The target is human myosin phosphatase Rho-interacting protein (MPRIP).

Target sequence: KPIYGGWLLLAPDGTDFDNPVHRSRKWQRRFFILYEHGLLRYALDEMPTTLPQGTINMNQCTDVVDGEGRTGQKFSLCILTPEKEHFIRAETKEIVSGWLEMLMVYPR

Starting antibody Fv, with each chain numbered sequentially: VH: EVQLVESGGGLVQPGRSLRLSCAASGFTFSSYAMHWVRQAPGKGLEWVSTISGAGEETYYADSVEGRFTISRDNAKNSLYLQMNSLRAEDTAVYYCAKDYFSQEGYFDSWGQGTLVTVSS VL: DIQMTQSPSSLSASVGDRVTITCRASQSIWSELAWYQQKPGKAPKLLIYAASTLQSGVPSRFSGSGSGTDFTLTISSLQPEDVATYYCQQYDWWPLTFGQGTKVEIK

A model of the two together, with the target as the first chain:
Amino acid sequence: KPIYGGWLLLAPDGTDFDNPVHRSRKWQRRFFILYEHGLLRYALDEMPTTLPQGTINMNQCTDVVDGEGRTGQKFSLCILTPEKEHFIRAETKEIVSGWLEMLMVYPR
Amino acid sequence: EVQLVESGGGLVQPGRSLRLSCAASGFTFSSYAMHWVRQAPGKGLEWVSTISGAGEETYYADSVEGRFTISRDNAKNSLYLQMNSLRAEDTAVYYCAKDYFSQEGYFDSWGQGTLVTVSS
Amino acid sequence: DIQMTQSPSSLSASVGDRVTITCRASQSIWSELAWYQQKPGKAPKLLIYAASTLQSGVPSRFSGSGSGTDFTLTISSLQPEDVATYYCQQYDWWPLTFGQGTKVEIK
Repeated sequence: KPIYGGWLLLAPDGTDFDNPVHRSRKWQRRFFILYEHGLLRYALDEMPTTLPQGTINMNQCTDVVDGEGRTGQKFSLCILTPEKEHFIRAETKEIVSGWLEMLMVYPR
Repeated sequence: EVQLVESGGGLVQPGRSLRLSCAASGFTFSSYAMHWVRQAPGKGLEWVSTISGAGEETYYADSVEGRFTISRDNAKNSLYLQMNSLRAEDTAVYYCAKDYFSQEGYFDSWGQGTLVTVSS
Repeated sequence: DIQMTQSPSSLSASVGDRVTITCRASQSIWSELAWYQQKPGKAPKLLIYAASTLQSGVPSRFSGSGSGTDFTLTISSLQPEDVATYYCQQYDWWPLTFGQGTKVEIK
């Protein structure tokens, strides 16, 4: 059952922020839905029936940290999982703060 | 049906300003990034500017940054381009374009364009 | 900035011919490539996105292929209404950039 949702920008797969050229790579606007069982999915629009572009299993999340140092972008977060790092950012501080609060319960 | 109607083009002298408008209908305007793309007479397409659905993020081609300002009024379903310090090389048909989804970066609907001519 | 180079700049072909237009990106854009058709005096029309996905309402004689840096638009059997200039456009990197265009004419 959905417990949180909203638009975020997602760094595309294969983005390497250690490569300066990748800093100009276009972030993808996706609608994220966090489900109560810990699935974080993202899709092209807010319709629940839209086929998701991808998912992040927050039950496997090891940390959620500020992303500005890595990404060069304000209001960004890094979601760490054993498989890979996911980089998201919000358009405003208020939006990213709400997401941080919701996502910080999972690393433990 | 998606409709995009540009207006505000015309003949102006170099150094002057012009404001373009685009009236949008047939979709939830605030959900989509919007773009300006221009085409000089007899030339190819050139991306000019993008604004996110909420209006918080803006992007510009190097050739116009600092001179042009993209904006939107989501209550009026309208997109704008303020063009200051116009130059002869800004002469083009200016198209309003709708992003395919929220902010994919490609354009599934285009207006018919408005001609801006910058000439002494 | 990602430079998009189309080949050829123009071509002339007969009705029924297979037409191939190529687009090369100066660095990888993965599959983030769109193709547009622009008929004289008209706004561009989206044909293909994600390198190979055909936009709704576009005739099946149009197809796209490629990934990384090399992309192709194919018209399997050229029709008179396909007289247009075709543009590729990458959307993986800011700034968004177009190829210079390929003008297709009928002999």

All structures and binding outcomes here are computed rather than measured.

Does heavy Phe101→Glu + Gly105→Asp leave affinity intact? No, predicted affinity drops, and the starting design remains the current lead. In CDR-H3, Phe101 rests against target Leu44, while Gly105 grazes target Lys26. With both made acidic, the binder cannot be placed reliably. A carboxylate is a poor partner for leucine, but either swap could be responsible.

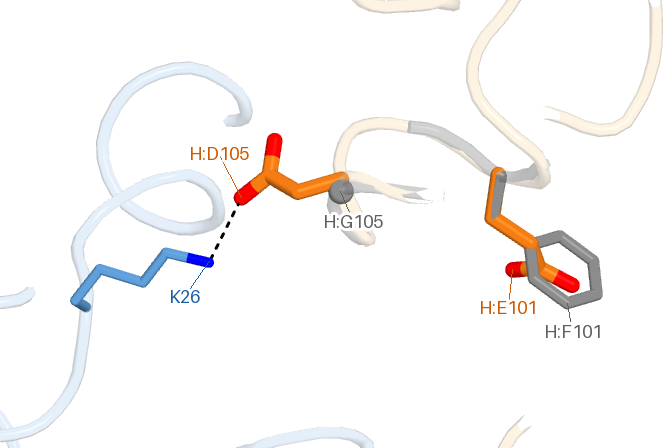
Heavy Phe101→Glu + Gly105→Asp with target Lys26, the old binder overlaid on the new pose, showing old side chains in gray, new ones in orange and target residues in blue. Only one of the repeated predictions is pictured each time, with dashes for its possible hydrogen bonds; the text counts only contacts that most of the models share.

What does heavy Phe101→Ala + light Trp94→Lys do to binding? It impairs predicted binding, and neither swap is kept. Light Trp94, in CDR-L3, lies against target Lys26 and shares a backbone hydrogen bond with target Ser24. The variant has no dependable pose. Lysine may be repelled by target Lys26, and alanine offers target Leu44 much less surface than phenylalanine does.

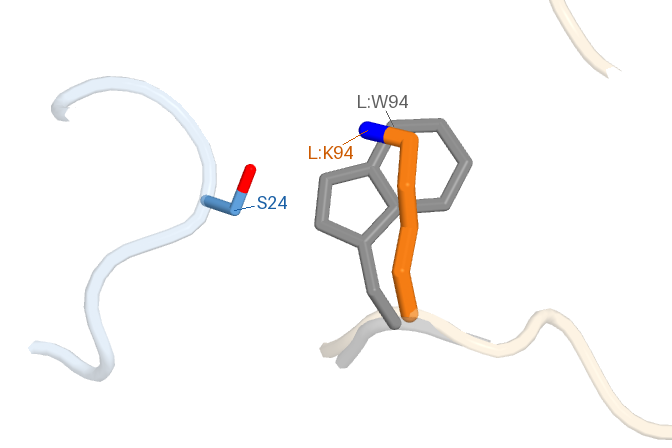
Light Trp94→Lys with target Ser24, the old binder overlaid on the new pose.

Would heavy Ala54→Ser + Phe101→Pro strengthen the binder's grip? Yes, it greatly strengthens the modelled grip, and this becomes the current lead. In CDR-H2, Ala54 has no steady partner, whereas serine's hydroxyl hydrogen-bonds to target Glu91. Heavy Pro101 keeps the contact with target Leu44 and may stiffen CDR-H3. Light Tyr91 also gains a backbone hydrogen bond to target Lys26. This step cannot divide the credit between the swaps.

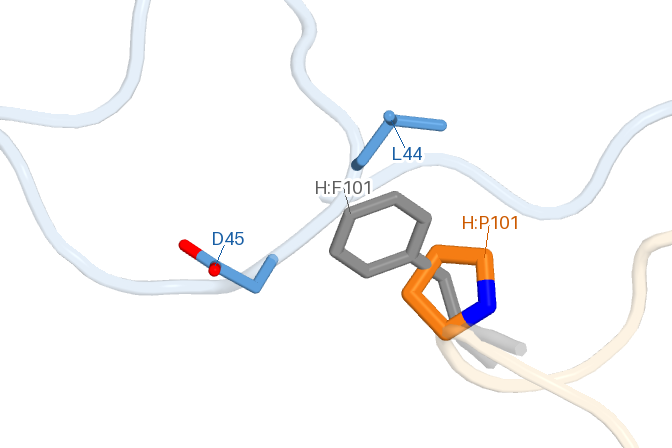
Heavy Phe101→Pro with target Leu44 and Asp45.

Does the heavy Ser54→Ala + Pro101→Glu variant bind better or worse than the current lead? Much worse, by prediction, so it is set aside. No reliable pose emerges. Alanine lacks the hydroxyl that bonds to target Glu91, and glutamate puts charge where proline meets the nonpolar target Leu44, so both plausibly contribute.

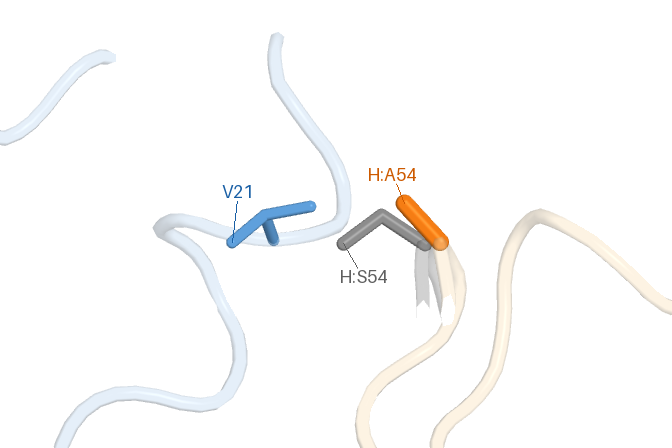
Heavy Ser54→Ala with target Val21, the old binder overlaid on the new pose.

Does heavy Ser54→Ala + light Asp92→His push affinity up or down? Far down in the prediction, and the current lead stands. Light Asp92, in CDR-L3, forms a salt bridge with target Arg25 and a backbone hydrogen bond with target Lys26. The new contacts are uncertain, but histidine cannot supply that negative charge, and alanine again removes the hydroxyl facing target Glu91.

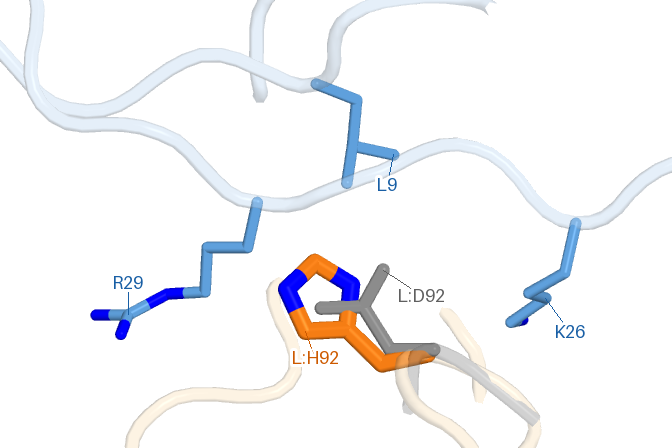
Light Asp92→His with target Leu9, Lys26 and Arg29, the old binder overlaid on the new pose.

Is affinity preserved after heavy Gly105→Phe? No, computed affinity falls steeply, so glycine stays. It only brushes target Lys26, yet this swap alone leaves no trustworthy pose. There may be no room for a ring, or CDR-H3 may need a backbone shape that glycine allows.

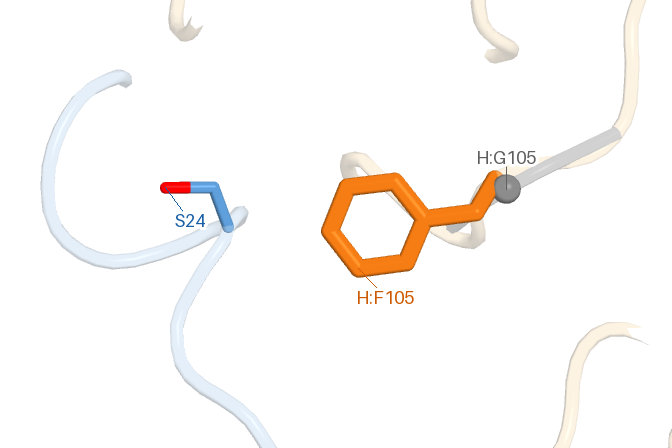
Heavy Gly105→Phe with target Ser24, the old binder overlaid on the new pose.

How does heavy Glu104→Tyr affect binding? It severely impairs predicted binding and is dropped. This CDR-H3 glutamate makes a salt bridge with target Arg30 and a backbone hydrogen bond to target Lys26. With tyrosine, the model finds no convincing placement, probably because a bulky neutral ring cannot replace the charge pair.

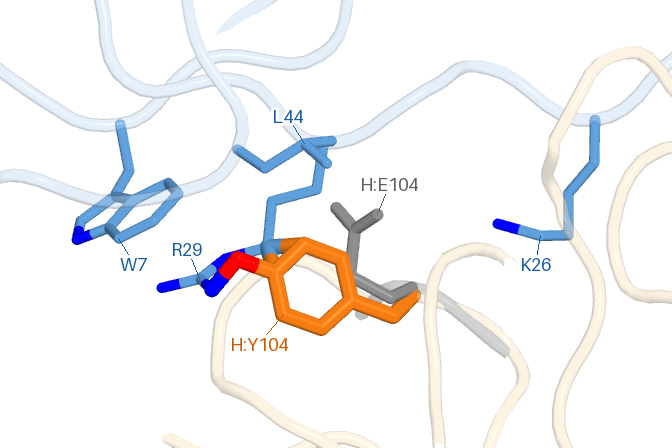
Heavy Glu104→Tyr with target Trp7, Lys26, Arg29 and Leu44, the old binder overlaid on the new pose.

Would heavy Glu56→Tyr tighten the hold on the target? Yes, predicted binding strengthens, making this the current lead. Glu56, in CDR-H2, sits against target Glu91, acid beside acid. Tyrosine keeps that contact and also reaches target Thr92. Relief of charge repulsion is a likely reason, perhaps helped by the ring's broader surface.

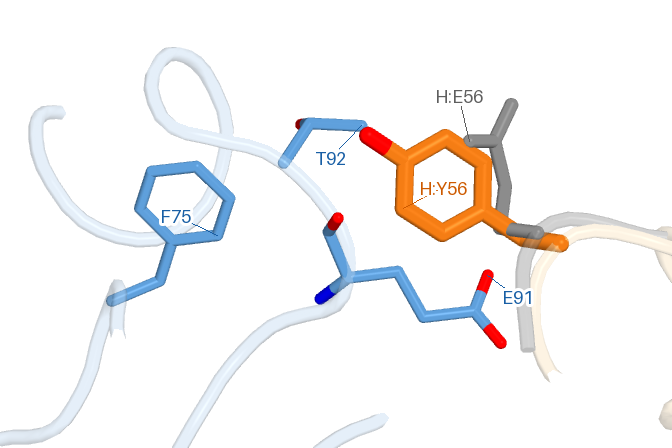
Heavy Glu56→Tyr with target Phe75, Glu91 and Thr92.

Is heavy Tyr56→Arg + light Trp94→Glu a better or worse binder than the current lead? Worse; predicted binding drops sharply, and the pair is discarded. The charges look complementary, since heavy Tyr56 touches target Glu91 and light Trp94 touches target Lys26. Yet no credible pose results, suggesting that charge does not make up for aromatic packing at one or both sites.

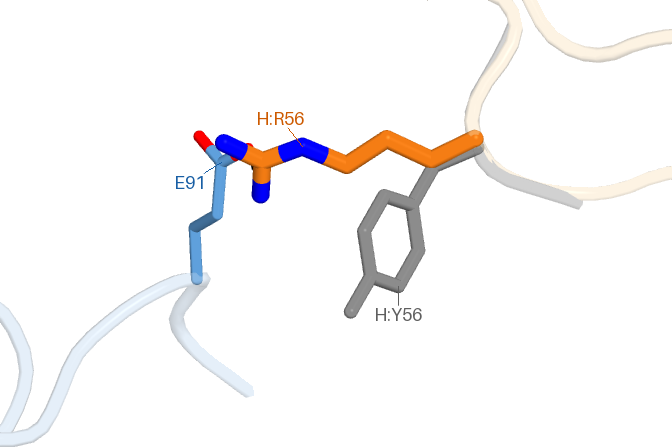
Heavy Tyr56→Arg with target Glu91, the old binder overlaid on the new pose.

Which way does heavy Tyr56→Ser + light Trp93→Phe move affinity? Neither way, it seems: predicted affinity is about the same, and the current lead stays. Serine trades tyrosine's packing for a hydrogen bond to target Glu91. In CDR-L3, Trp93 covers target Val21, His22 and Arg25, while phenylalanine covers target Val21, Ser24 and Arg25. Some light-chain contacts disappear elsewhere, including the Tyr91 bond to target Lys26. Both swaps may be tolerated, or their effects may cancel.

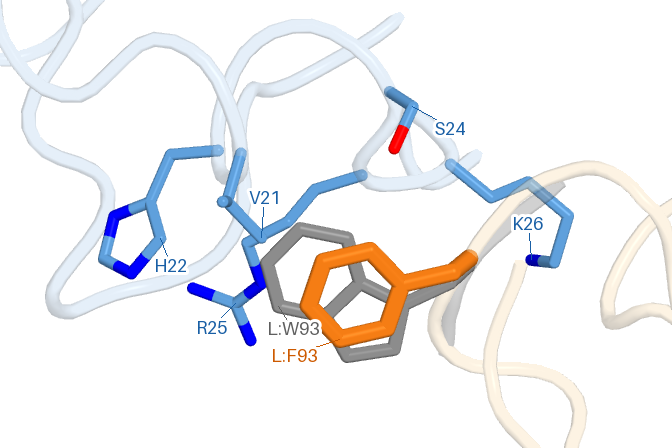
Light Trp93→Phe with target Val21, His22, Ser24, Arg25 and Lys26.

Does light Asp92→Gln + Trp93→Ala leave affinity intact? Not quite; computed affinity slips slightly, and neither swap is kept. Glutamine loses the salt bridge with target Arg25 but retains the backbone bond to target Lys26. Alanine only skims the target where tryptophan lies against it. Light Trp30 shifts from target Asp13 to Pro12, and light Leu96 leaves target Lys26. The small cost suggests that neither replaced side chain is essential.

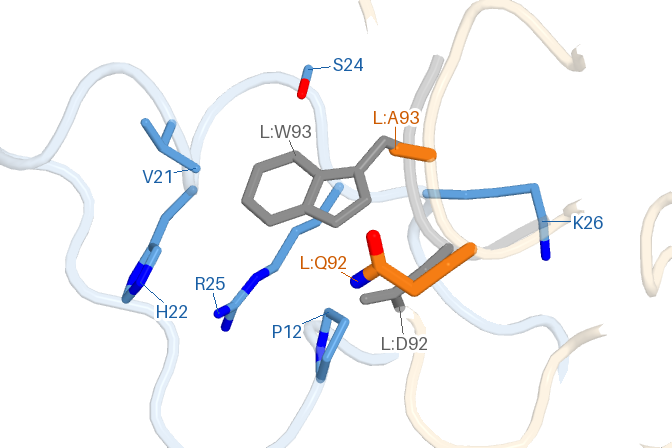
Light Asp92→Gln + Trp93→Ala with target Pro12, Val21, His22, Ser24, Arg25 and Lys26.

What does light Glu32→Tyr + Trp93→Tyr do to binding? It slightly enhances predicted binding, and the pair joins the current lead. In CDR-L1, Glu32 has no consistent contact, while tyrosine hydrogen-bonds to target Gln28. Light Tyr93 lies over target Val21, Ser24 and Arg25. Losses elsewhere may limit the gain: light Trp30 and Asp92 stop packing against target Arg25, and light Tyr91 loses its bond to target Lys26. Neither swap is tested alone.

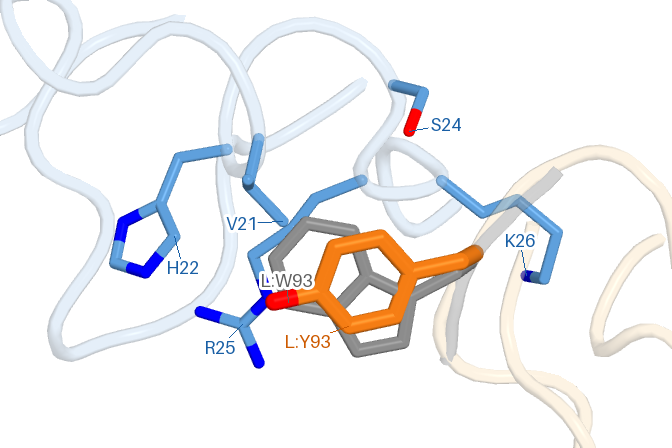
Light Trp93→Tyr with target Val21, His22, Ser24, Arg25 and Lys26.

Would heavy Pro101→Ile + light Tyr93→Arg strengthen the grip? No, the modelled grip weakens greatly, so the current lead holds. Isoleucine still meets target Leu44, though without proline's backbone constraint. Arginine bonds to the backbone of target Val21 but brings positive charge close to target Arg25. Light Trp30 and Trp94 lose contacts, and heavy Glu57 nears target Glu91. These losses and repulsions may outweigh new hydrogen bonds from heavy Ser31 and Ser52.

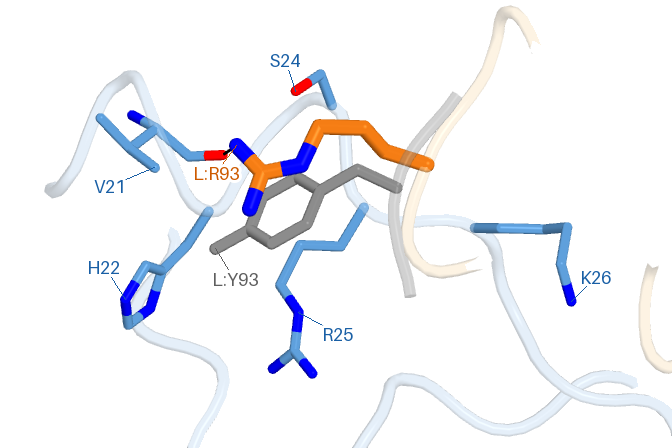
Light Tyr93→Arg with target Val21, His22, Ser24, Arg25 and Lys26.

Does light Tyr91→Asp + Tyr93→Asp bind better or worse than the current lead? Far worse, as computed, and it is not kept. In CDR-L3, Asp91 turns a glancing contact with target Lys26 into a salt bridge and adds a backbone hydrogen bond to target Gln28. Light Asp93 bonds to target Ser24 but no longer covers target Val21. The new bonds do not explain the drop. The cost may lie partly in the heavy chain, where Tyr56 and Pro101 lose their packing on target Glu91 and Leu44, and Ser102 its bond to target Arg29.

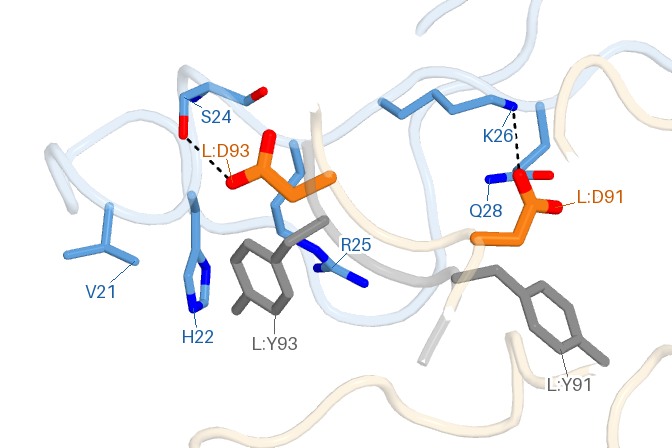
Light Tyr91→Asp + Tyr93→Asp with target Val21, His22, Ser24, Arg25, Lys26 and Gln28.

The best design overall carries heavy Ala54→Ser + Glu56→Tyr + Phe101→Pro and light Glu32→Tyr + Trp93→Tyr. It is predicted to bind far better than the start, with a confidently modelled interface.

Its sequence: VH: EVQLVESGGGLVQPGRSLRLSCAASGFTFSSYAMHWVRQAPGKGLEWVSTISGSGYETYYADSVEGRFTISRDNAKNSLYLQMNSLRAEDTAVYYCAKDYPSQEGYFDSWGQGTLVTVSS VL: DIQMTQSPSSLSASVGDRVTITCRASQSIWSYLAWYQQKPGKAPKLLIYAASTLQSGVPSRFSGSGSGTDFTLTISSLQPEDVATYYCQQYDYWPLTFGQGTKVEIK

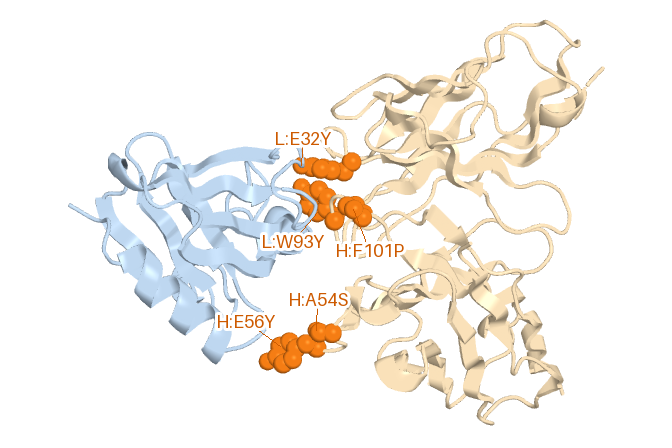
The whole final complex, with the target pale blue, the binder pale orange and side chains that differ from the start as orange spheres.

Along the target's basic stretch from Arg25 to Arg30, the predictions favor well-placed acids among neutral and aromatic side chains. Single swaps give the clearest support to heavy Glu104, paired with target Arg30, and heavy Gly105 beside it. Heavy Ser102 and Gln103 meet target Arg29, and heavy Glu57 pairs with target Arg89, though no step varies them. Near target Glu91, a neutral residue such as tyrosine is favored at heavy 56. Heavy Ser54, bonding to that same glutamate, and heavy Pro101, against target Leu44, are supported as a pair.

In the light chain, the favored arrangement has backbone bonds from positions 92 and 94 to target Lys26 and Ser24, with Trp94 against that lysine. Light Trp30 rests on target Asp13 and Gly14, and light Tyr32 reaches target Gln28. An acid at light 92 and a ring at light 93 suit the area around target Arg25, but losing both costs little.

The predictions argue against bulky rings at heavy 104 and 105. Less directly, since the evidence comes from paired swaps, they disfavor charge at heavy 101 and at light 91, 93 and 94. A new salt bridge is no assurance of better predicted binding when packing elsewhere is lost.